User: The target is a quercetin dioxygenase-like cupin family protein from Actinomycetes: MRYTYEPQTEDSYKPEYGVRIRRFTELLAKTGPANTKLGSAVSYIQPGESVQEHQHPVTELLFLINGKARVRVEDTVQEMSEGDVIVIEGDQVHQVSNAGDEPIRFFSFWWSEPEK

The starting minibinder is: SKIRRKIKQLAELAADINEFAAETGGPNEQGAQIALNIGFKFLLAYAQNGEESIDEEELEEAIDMLEEMLEKMESGDFNADDFNLN

The predicted pose of the binder on its target:
Amino acid sequence: MRYTYEPQTEDSYKPEYGVRIRRFTELLAKTGPANTKLGSAVSYIQPGESVQEHQHPVTELLFLINGKARVRVEDTVQEMSEGDVIVIEGDQVHQVSNAGDEPIRFFSFWWSEPEK
Amino acid sequence: SKIRRKIKQLAELAADINEFAAETGGPNEQGAQIALNIGFKFLLAYAQNGEESIDEEELEEAIDMLEEMLEKMESGDFNADDFNLN
């Protein structure tokens, strides 16, 4: 089922959306312009696991480092192999699943599109 | 293709550096910031404009830099001043 994690004060990998996630958003905030809203994380997804289905207004880039994955965006399913990238525009329901037999990692970034 | 393989290599290095820095903390976190910015630059370009938009020499230089960074972190010799961009 879920993996167990040992959080330290705040920065260990945490169970989010049913998988293990390490967020790097604070590091990016320190290095970018004050008005840049770039987030980033690595997600570890075990065989048989899926990221909890969700949506958000930000655009998200997901790069599959290894293995095989399945990404559903609304009613469309996209199969992914390692080295593939998908960019999901905001306000679309999506779910990422491990489609293989080994743990996989997704390296992701998200941001808000400029108005207009 | 060569660029697709190198993009995967770059992404893997950037992710490994960030995970290593998360476990070790301290000065390695500055290296992680550098690696995140480099990773984002190339992955976004790859996603938006395809592999044809990627300068292979620039990509190889980035890979070499991240490889050296990780080696220095793992050996305890990391110094962020050695890896500053302009």

Where do they meet?

Expert: Two binder helices lie across the target's strands, covering its hydrophobic Leu61, Phe63, Phe107, Phe109 and Trp111, with its charged Arg22, Asp84 and Arg105 nearby. Every structure and outcome here is computed, not measured. Each mutant is made from the incumbent, the best binder so far, and compared with it.

User: Binder Glu19 contacts target Tyr13 and Arg105, while binder Phe40 and Leu44 share target Trp111. What would you expect from Glu19Asp, Phe40Trp and Leu44Met?

Expert: Probably much weaker binding, with no reliable pose. A shorter acid or bulkier ring may fit poorly, but the effects cannot be separated.

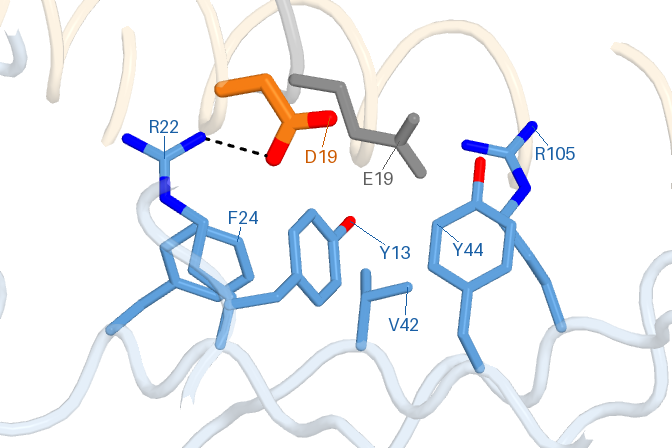
Glu19Asp near target Tyr13 and Arg105, with the old side chain gray, the new orange and target residues blue. These views use one predicted model apiece and draw its polar contacts as dashes; a bond that most other predictions lack is treated as absent in the text.

User: Binder Glu12 rests against target Ile65. Hypothetically, would Glu12Asp make binding worse or better?

Expert: Far worse, in the prediction. The binder finds no convincing placement, suggesting that glutamate's extra reach matters.

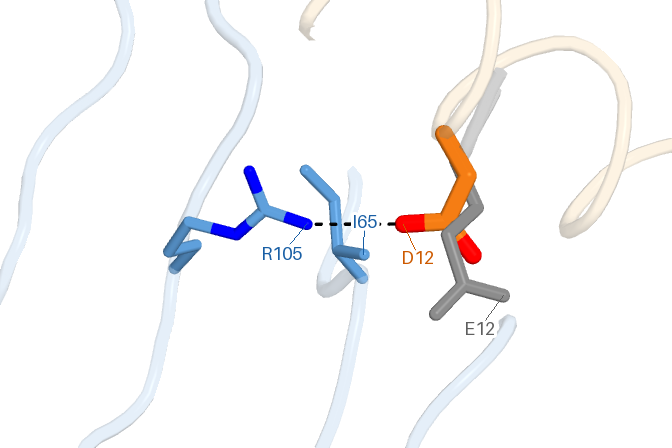
Glu12Asp beside target Ile65 and Arg105.

User: Binder Glu19 forms a salt bridge with target Arg105. Would binding be better or worse after Glu19Tyr?

Expert: Much worse, apparently, with no dependable complex predicted. Losing the charge and adding bulk could both contribute.

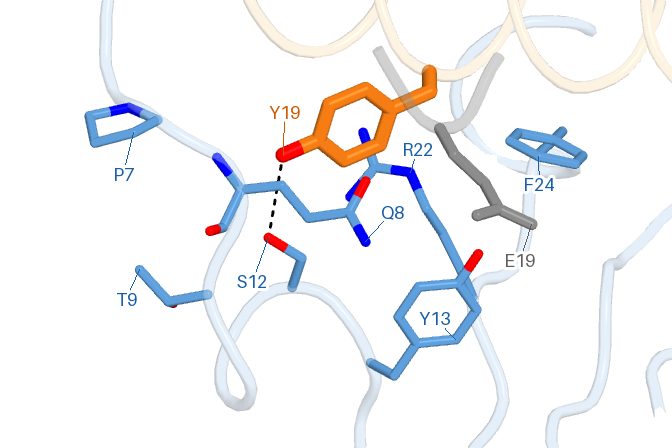
Glu19Tyr near target Tyr13, Arg22 and Phe24.

User: Binder Arg4 pairs with target Asp84, Gln33 meets target Thr31, and Asn37 grazes target Leu28. Do Arg4Ser, Gln33Tyr and Asn37Tyr represent an improvement?

Expert: No, a large predicted regression. The pose is too uncertain to interpret, though removing a salt bridge could play a part.

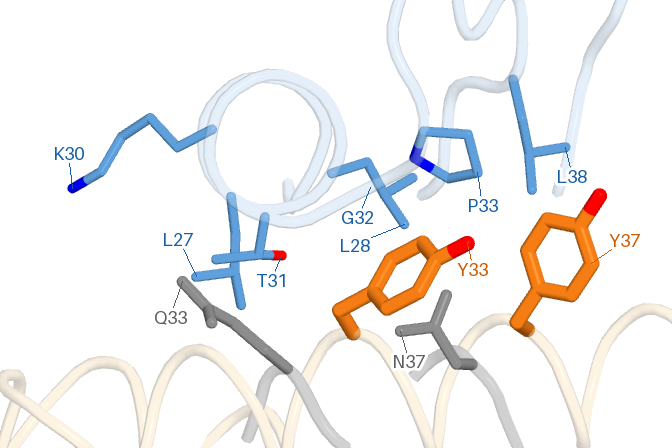
Gln33Tyr and Asn37Tyr near target Leu28 and Thr31.

User: Binder Leu36 sits among target Phe24, Leu28, Phe107 and Phe109. What would you expect Leu36Asn to do to binding?

Expert: Strengthen it greatly, by prediction, making this the incumbent. Asn36 still touches target Phe109 and hydrogen-bonds to target Ser40. Its amide probably satisfies a hydroxyl within this otherwise greasy patch, which leucine cannot do.

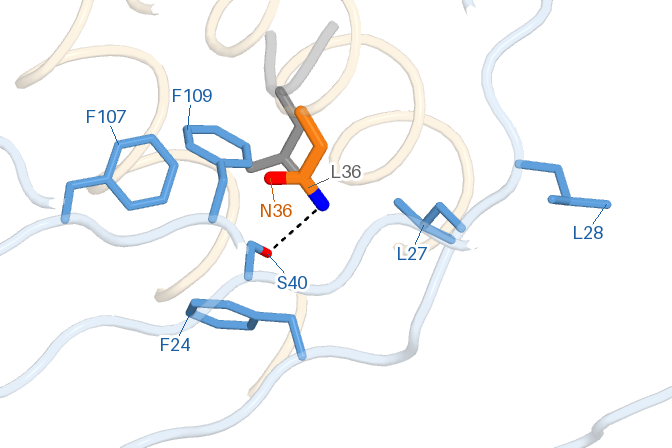
Leu36Asn with target Phe24, Ser40 and Phe109.

User: Binder Ala15 touches target Phe107, while binder Gln9 and Glu23 lack steady partners. Would Gln9Arg, Ala15Leu and Glu23Asp make binding worse or better?

Expert: Better, as modelled, so all three join the incumbent. Leu15 reaches target Phe24, Val42, Ile65 and Phe107, and Asp23 forms a salt bridge with target Arg22. These gains may outweigh placing Arg9 near the target's like-charged Arg2, but no single mutation can be credited.

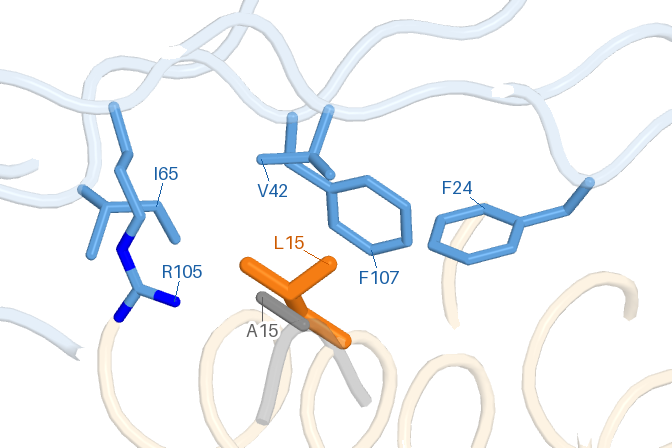
Ala15Leu among target Phe24, Val42, Ile65 and Phe107.

User: Binder Leu44 lies against target Leu61 and Trp111. Is binding better or worse after Leu44Met?

Expert: Neither, it is expected to be similar. Flexible, nonpolar methionine keeps both contacts and adds target Val87, apparently doing the same job. Leucine stays.

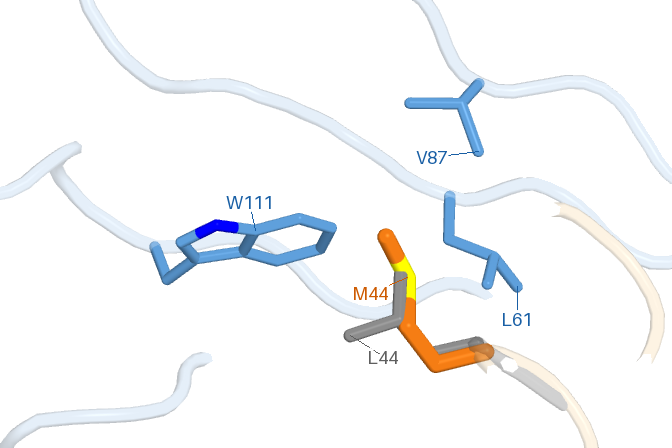
Leu44Met with target Leu61, Val87 and Trp111.

User: Binder Leu15 nestles between target Phe24, Val42, Ile65 and Phe107. Is Leu15Met an improvement?

Expert: No; predicted binding is neither better nor worse. Methionine retains all but target Phe24, and probably fills the space comparably.

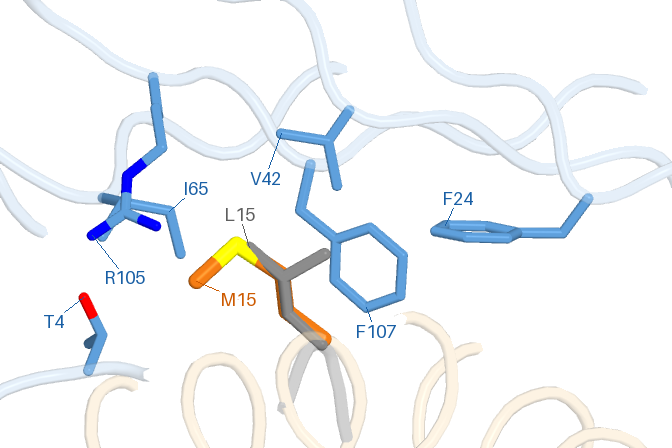
Leu15Met among target Phe24, Val42 and Phe107.

User: Binder Gln30 only brushes target Thr31. What would you expect Gln30Ser to do, if anything?

Expert: Probably nothing. Serine remains just as peripheral, and losing binder Gln33's hydrogen bond to target Thr31 has no evident predicted cost.

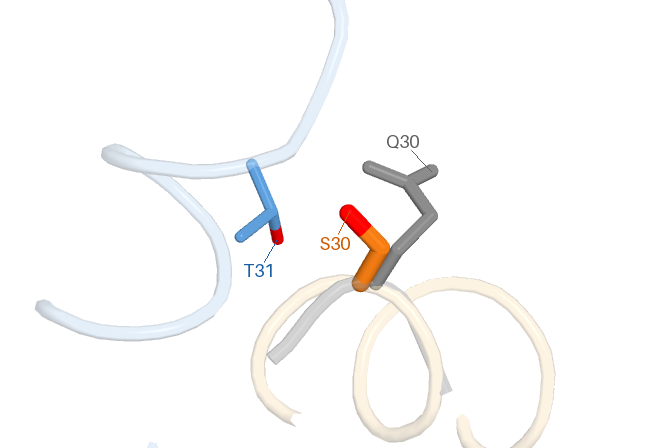
Gln30Ser beside target Thr31.

User: Binder Leu15 fills its hydrophobic pocket, Glu29 pairs with target Lys30, and Asn36 bonds to target Ser40. Would Leu15Ala, Glu29Ala and Asn36Pro make binding worse or better?

Expert: Far worse, by computation. Ala15 scarcely reaches the pocket, and both the salt bridge and the hydrogen bond disappear. Any of these could matter, as could proline straining the helix.

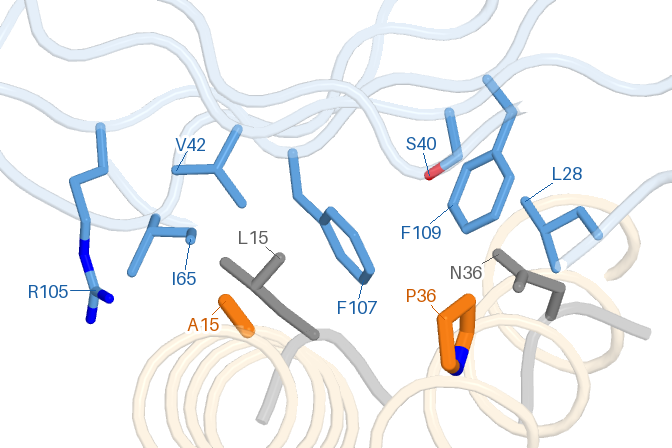
Leu15Ala and Asn36Pro with target Ser40, Val42 and Phe109.

User: Binder Arg9 is near target Arg2, Ala11 touches target Phe63, and Glu19 bridges target Arg22 and Arg105. Is binding better or worse after Arg9Thr, Ala11Ile and Glu19Arg?

Expert: Much worse, apparently; no credible pose is predicted. An arginine facing two others would plausibly be repelled, though the other mutations may contribute.

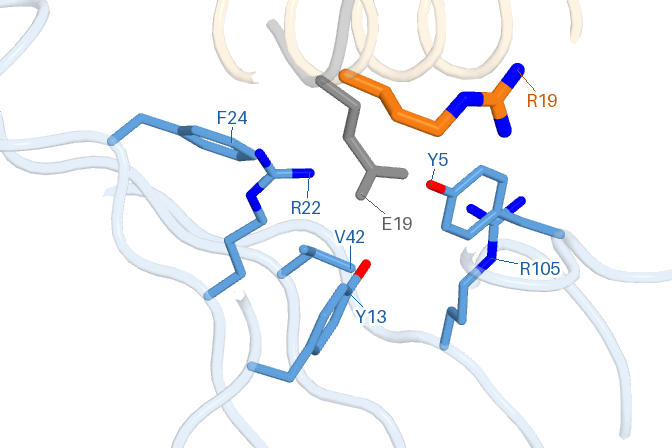
Glu19Arg, laid onto the incumbent's pose, near target Arg22 and Arg105.

User: Binder Leu15 contacts target Phe24, Val42, Ile65 and Phe107. Does Leu15Tyr improve binding?

Expert: No, it is a large predicted regression. Tyrosine keeps only target Val42 and Phe107, and binder Glu12 loses target Ile65. The rigid, polar-tipped ring probably fits badly where leucine and methionine are comfortable.

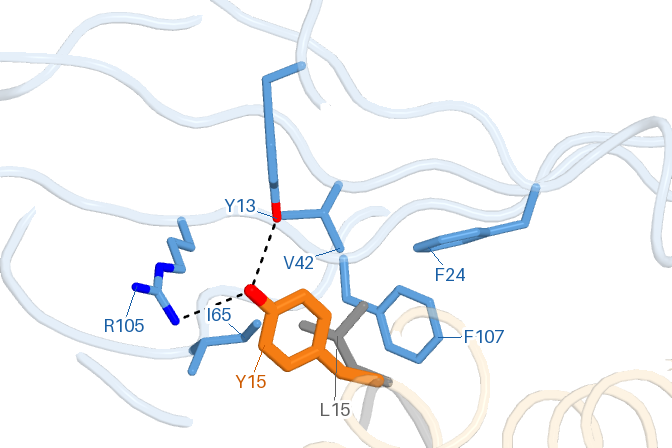
Leu15Tyr among target Val42, Ile65 and Phe107.

User: Given binder Gln30's faint contact with target Thr31, what would you expect from Gln30His?

Expert: Probably no change in binding. Histidine leans more fully on target Thr31, but this contact seems to add little.

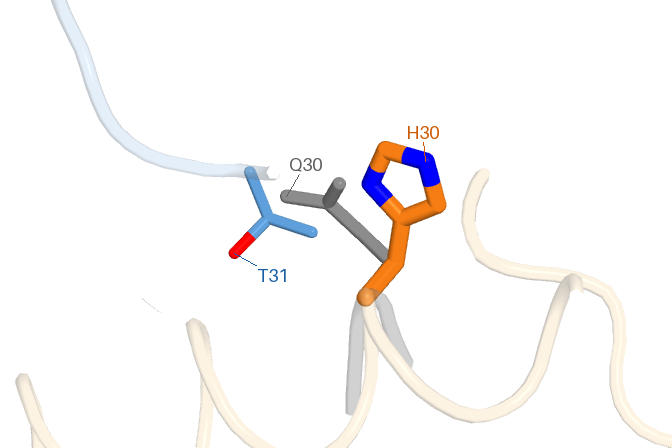
Gln30His beside target Thr31.

User: Binder Ala21 skims target Leu27, Asp23 pairs with target Arg22, and Leu44 meets target Leu61 and Trp111. Would Ala21Ile, Asp23Phe and Leu44Glu make binding worse or better?

Expert: Far worse, as modelled. Ile21 has no stable partner, Phe23 trades the salt bridge for contact with target Gln8, and Glu44 hardly reaches leucine's partners. Putting charge on a hydrophobic patch is one plausible cause among several.

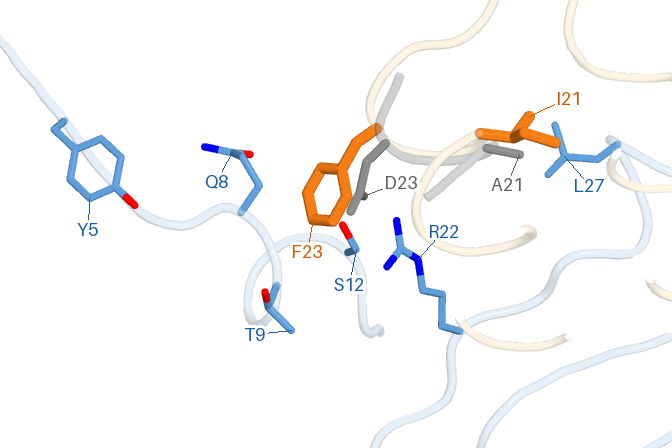
Asp23Phe and Ala21Ile near target Gln8, Arg22 and Leu27.

User: Binder Gln33 hydrogen-bonds to target Thr31 and the backbone of target Leu28. Is binding better or worse after Gln33Asp?

Expert: Neither, the prediction is similar. Aspartate simply rests on target Leu28, suggesting those bonds are dispensable.

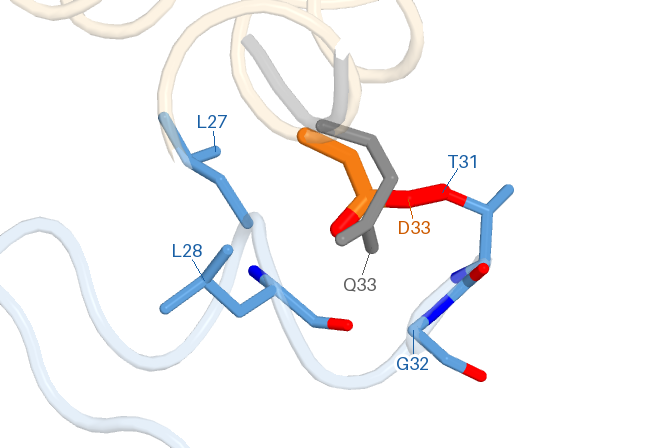
Gln33Asp with target Leu28 and Thr31.

User: Binder Gln30 lies just within reach of target Thr31. Is Gln30Leu an improvement?

Expert: No, a steep predicted decline. Leucine makes no lasting contact, and several interactions elsewhere vanish, including binder Asn36's bond to target Ser40. Since serine and histidine are tolerated, local contacts do not explain this.

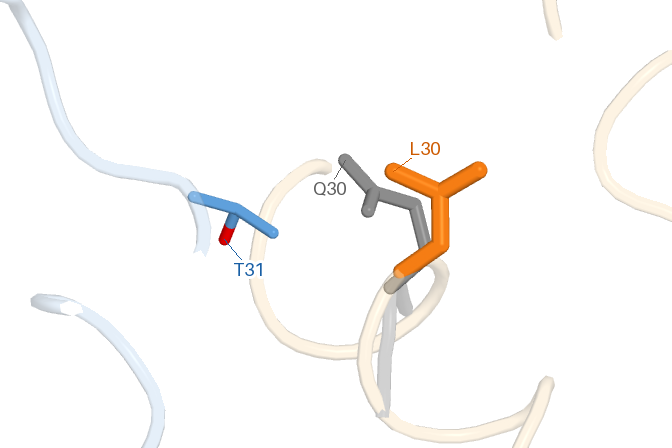
Gln30Leu beside target Thr31.

User: Binder Ala14 touches target Phe107, Ala21 grazes target Leu27, and Ala47 meets target Val85. What would you expect Ala14Glu, Ala21Ser and Ala47His to do to binding?

Expert: Probably weaken it. Those contacts persist and His47 adds target Val87, but binder Lys8 loses its salt bridge to target Glu82, and binder Asn36 its bond to target Ser40. The larger side chains may nudge the helices out of place.

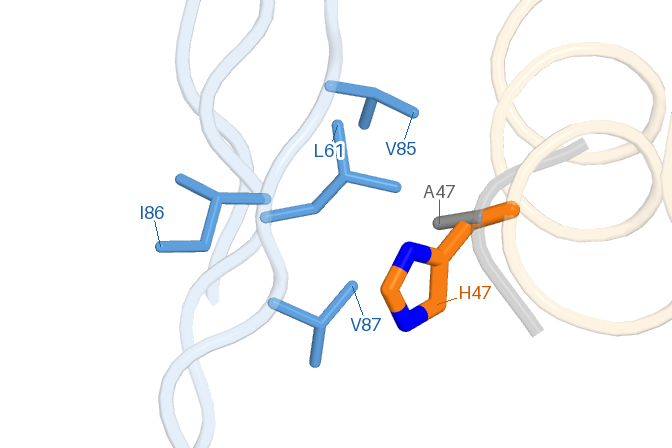
Ala47His near target Val85 and Val87.

User: Binder Leu15 occupies its pocket, while Gln33 and Asn36 bond to target Thr31 and Ser40 respectively. Would Leu15Ala, Gln33Asn and Asn36Met make binding worse or better?

Expert: Much worse, by prediction. Asn33 preserves glutamine's hydrogen bonds, but Ala15 retains only target Phe107, and Met36 gives up the bond to target Ser40. Those two losses are the likelier causes, though neither is isolated.

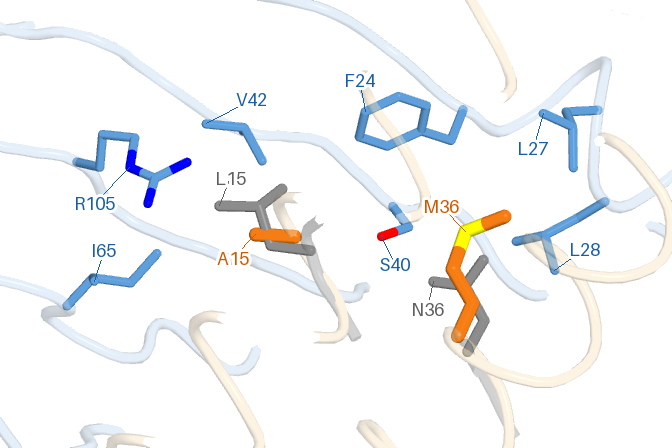
Asn36Met and Leu15Ala with target Phe24, Ser40 and Val42.

User: Which design comes out best?

Expert: The incumbent carrying Gln9Arg, Ala15Leu, Glu23Asp and Leu36Asn, which has a confidently modelled interface and is predicted to bind far better than the start: SKIRRKIKRLAELALDINEFAADTGGPNEQGAQIANNIGFKFLLAYAQNGEESIDEEELEEAIDMLEEMLEKMESGDFNADDFNLN

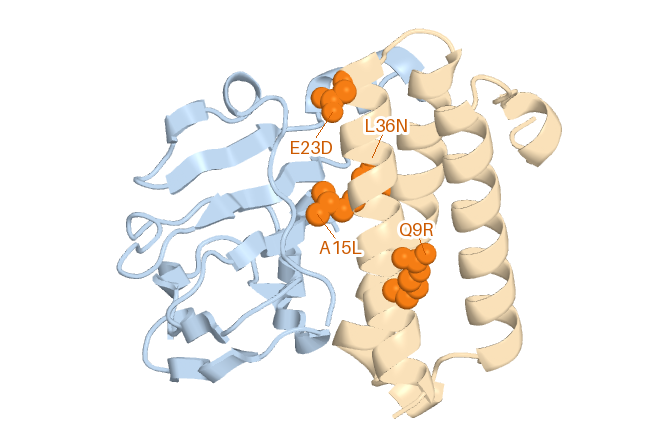
The final complex, with the target pale blue, the binder pale orange and the side chains that differ from the start as orange spheres.

User: What does this target want from a binder?

Expert: The predictions favor a hydrophobic face with precisely placed polar groups. The clearest gain is binder Asn36 opposite target Ser40. Binder position 15 suits leucine or methionine, as does position 44, which joins binder Phe40 and Leu43 in covering the target's Leu61, Phe63, Phe109 and Trp111.

They also favor keeping binder Glu12 at full length and Glu19 facing target Arg22 and Arg105, possibly helped by binder Asp23. Binder positions 30 and 33 accept some polar replacements without benefit.

On the binder, the predictions argue against aspartate at 12, tyrosine at 15 or 19, and leucine at 30. Less certainly, because the evidence comes from combined mutations, they discourage alanine at 15, positive charge at 19, proline or methionine at 36, and an acid at 44.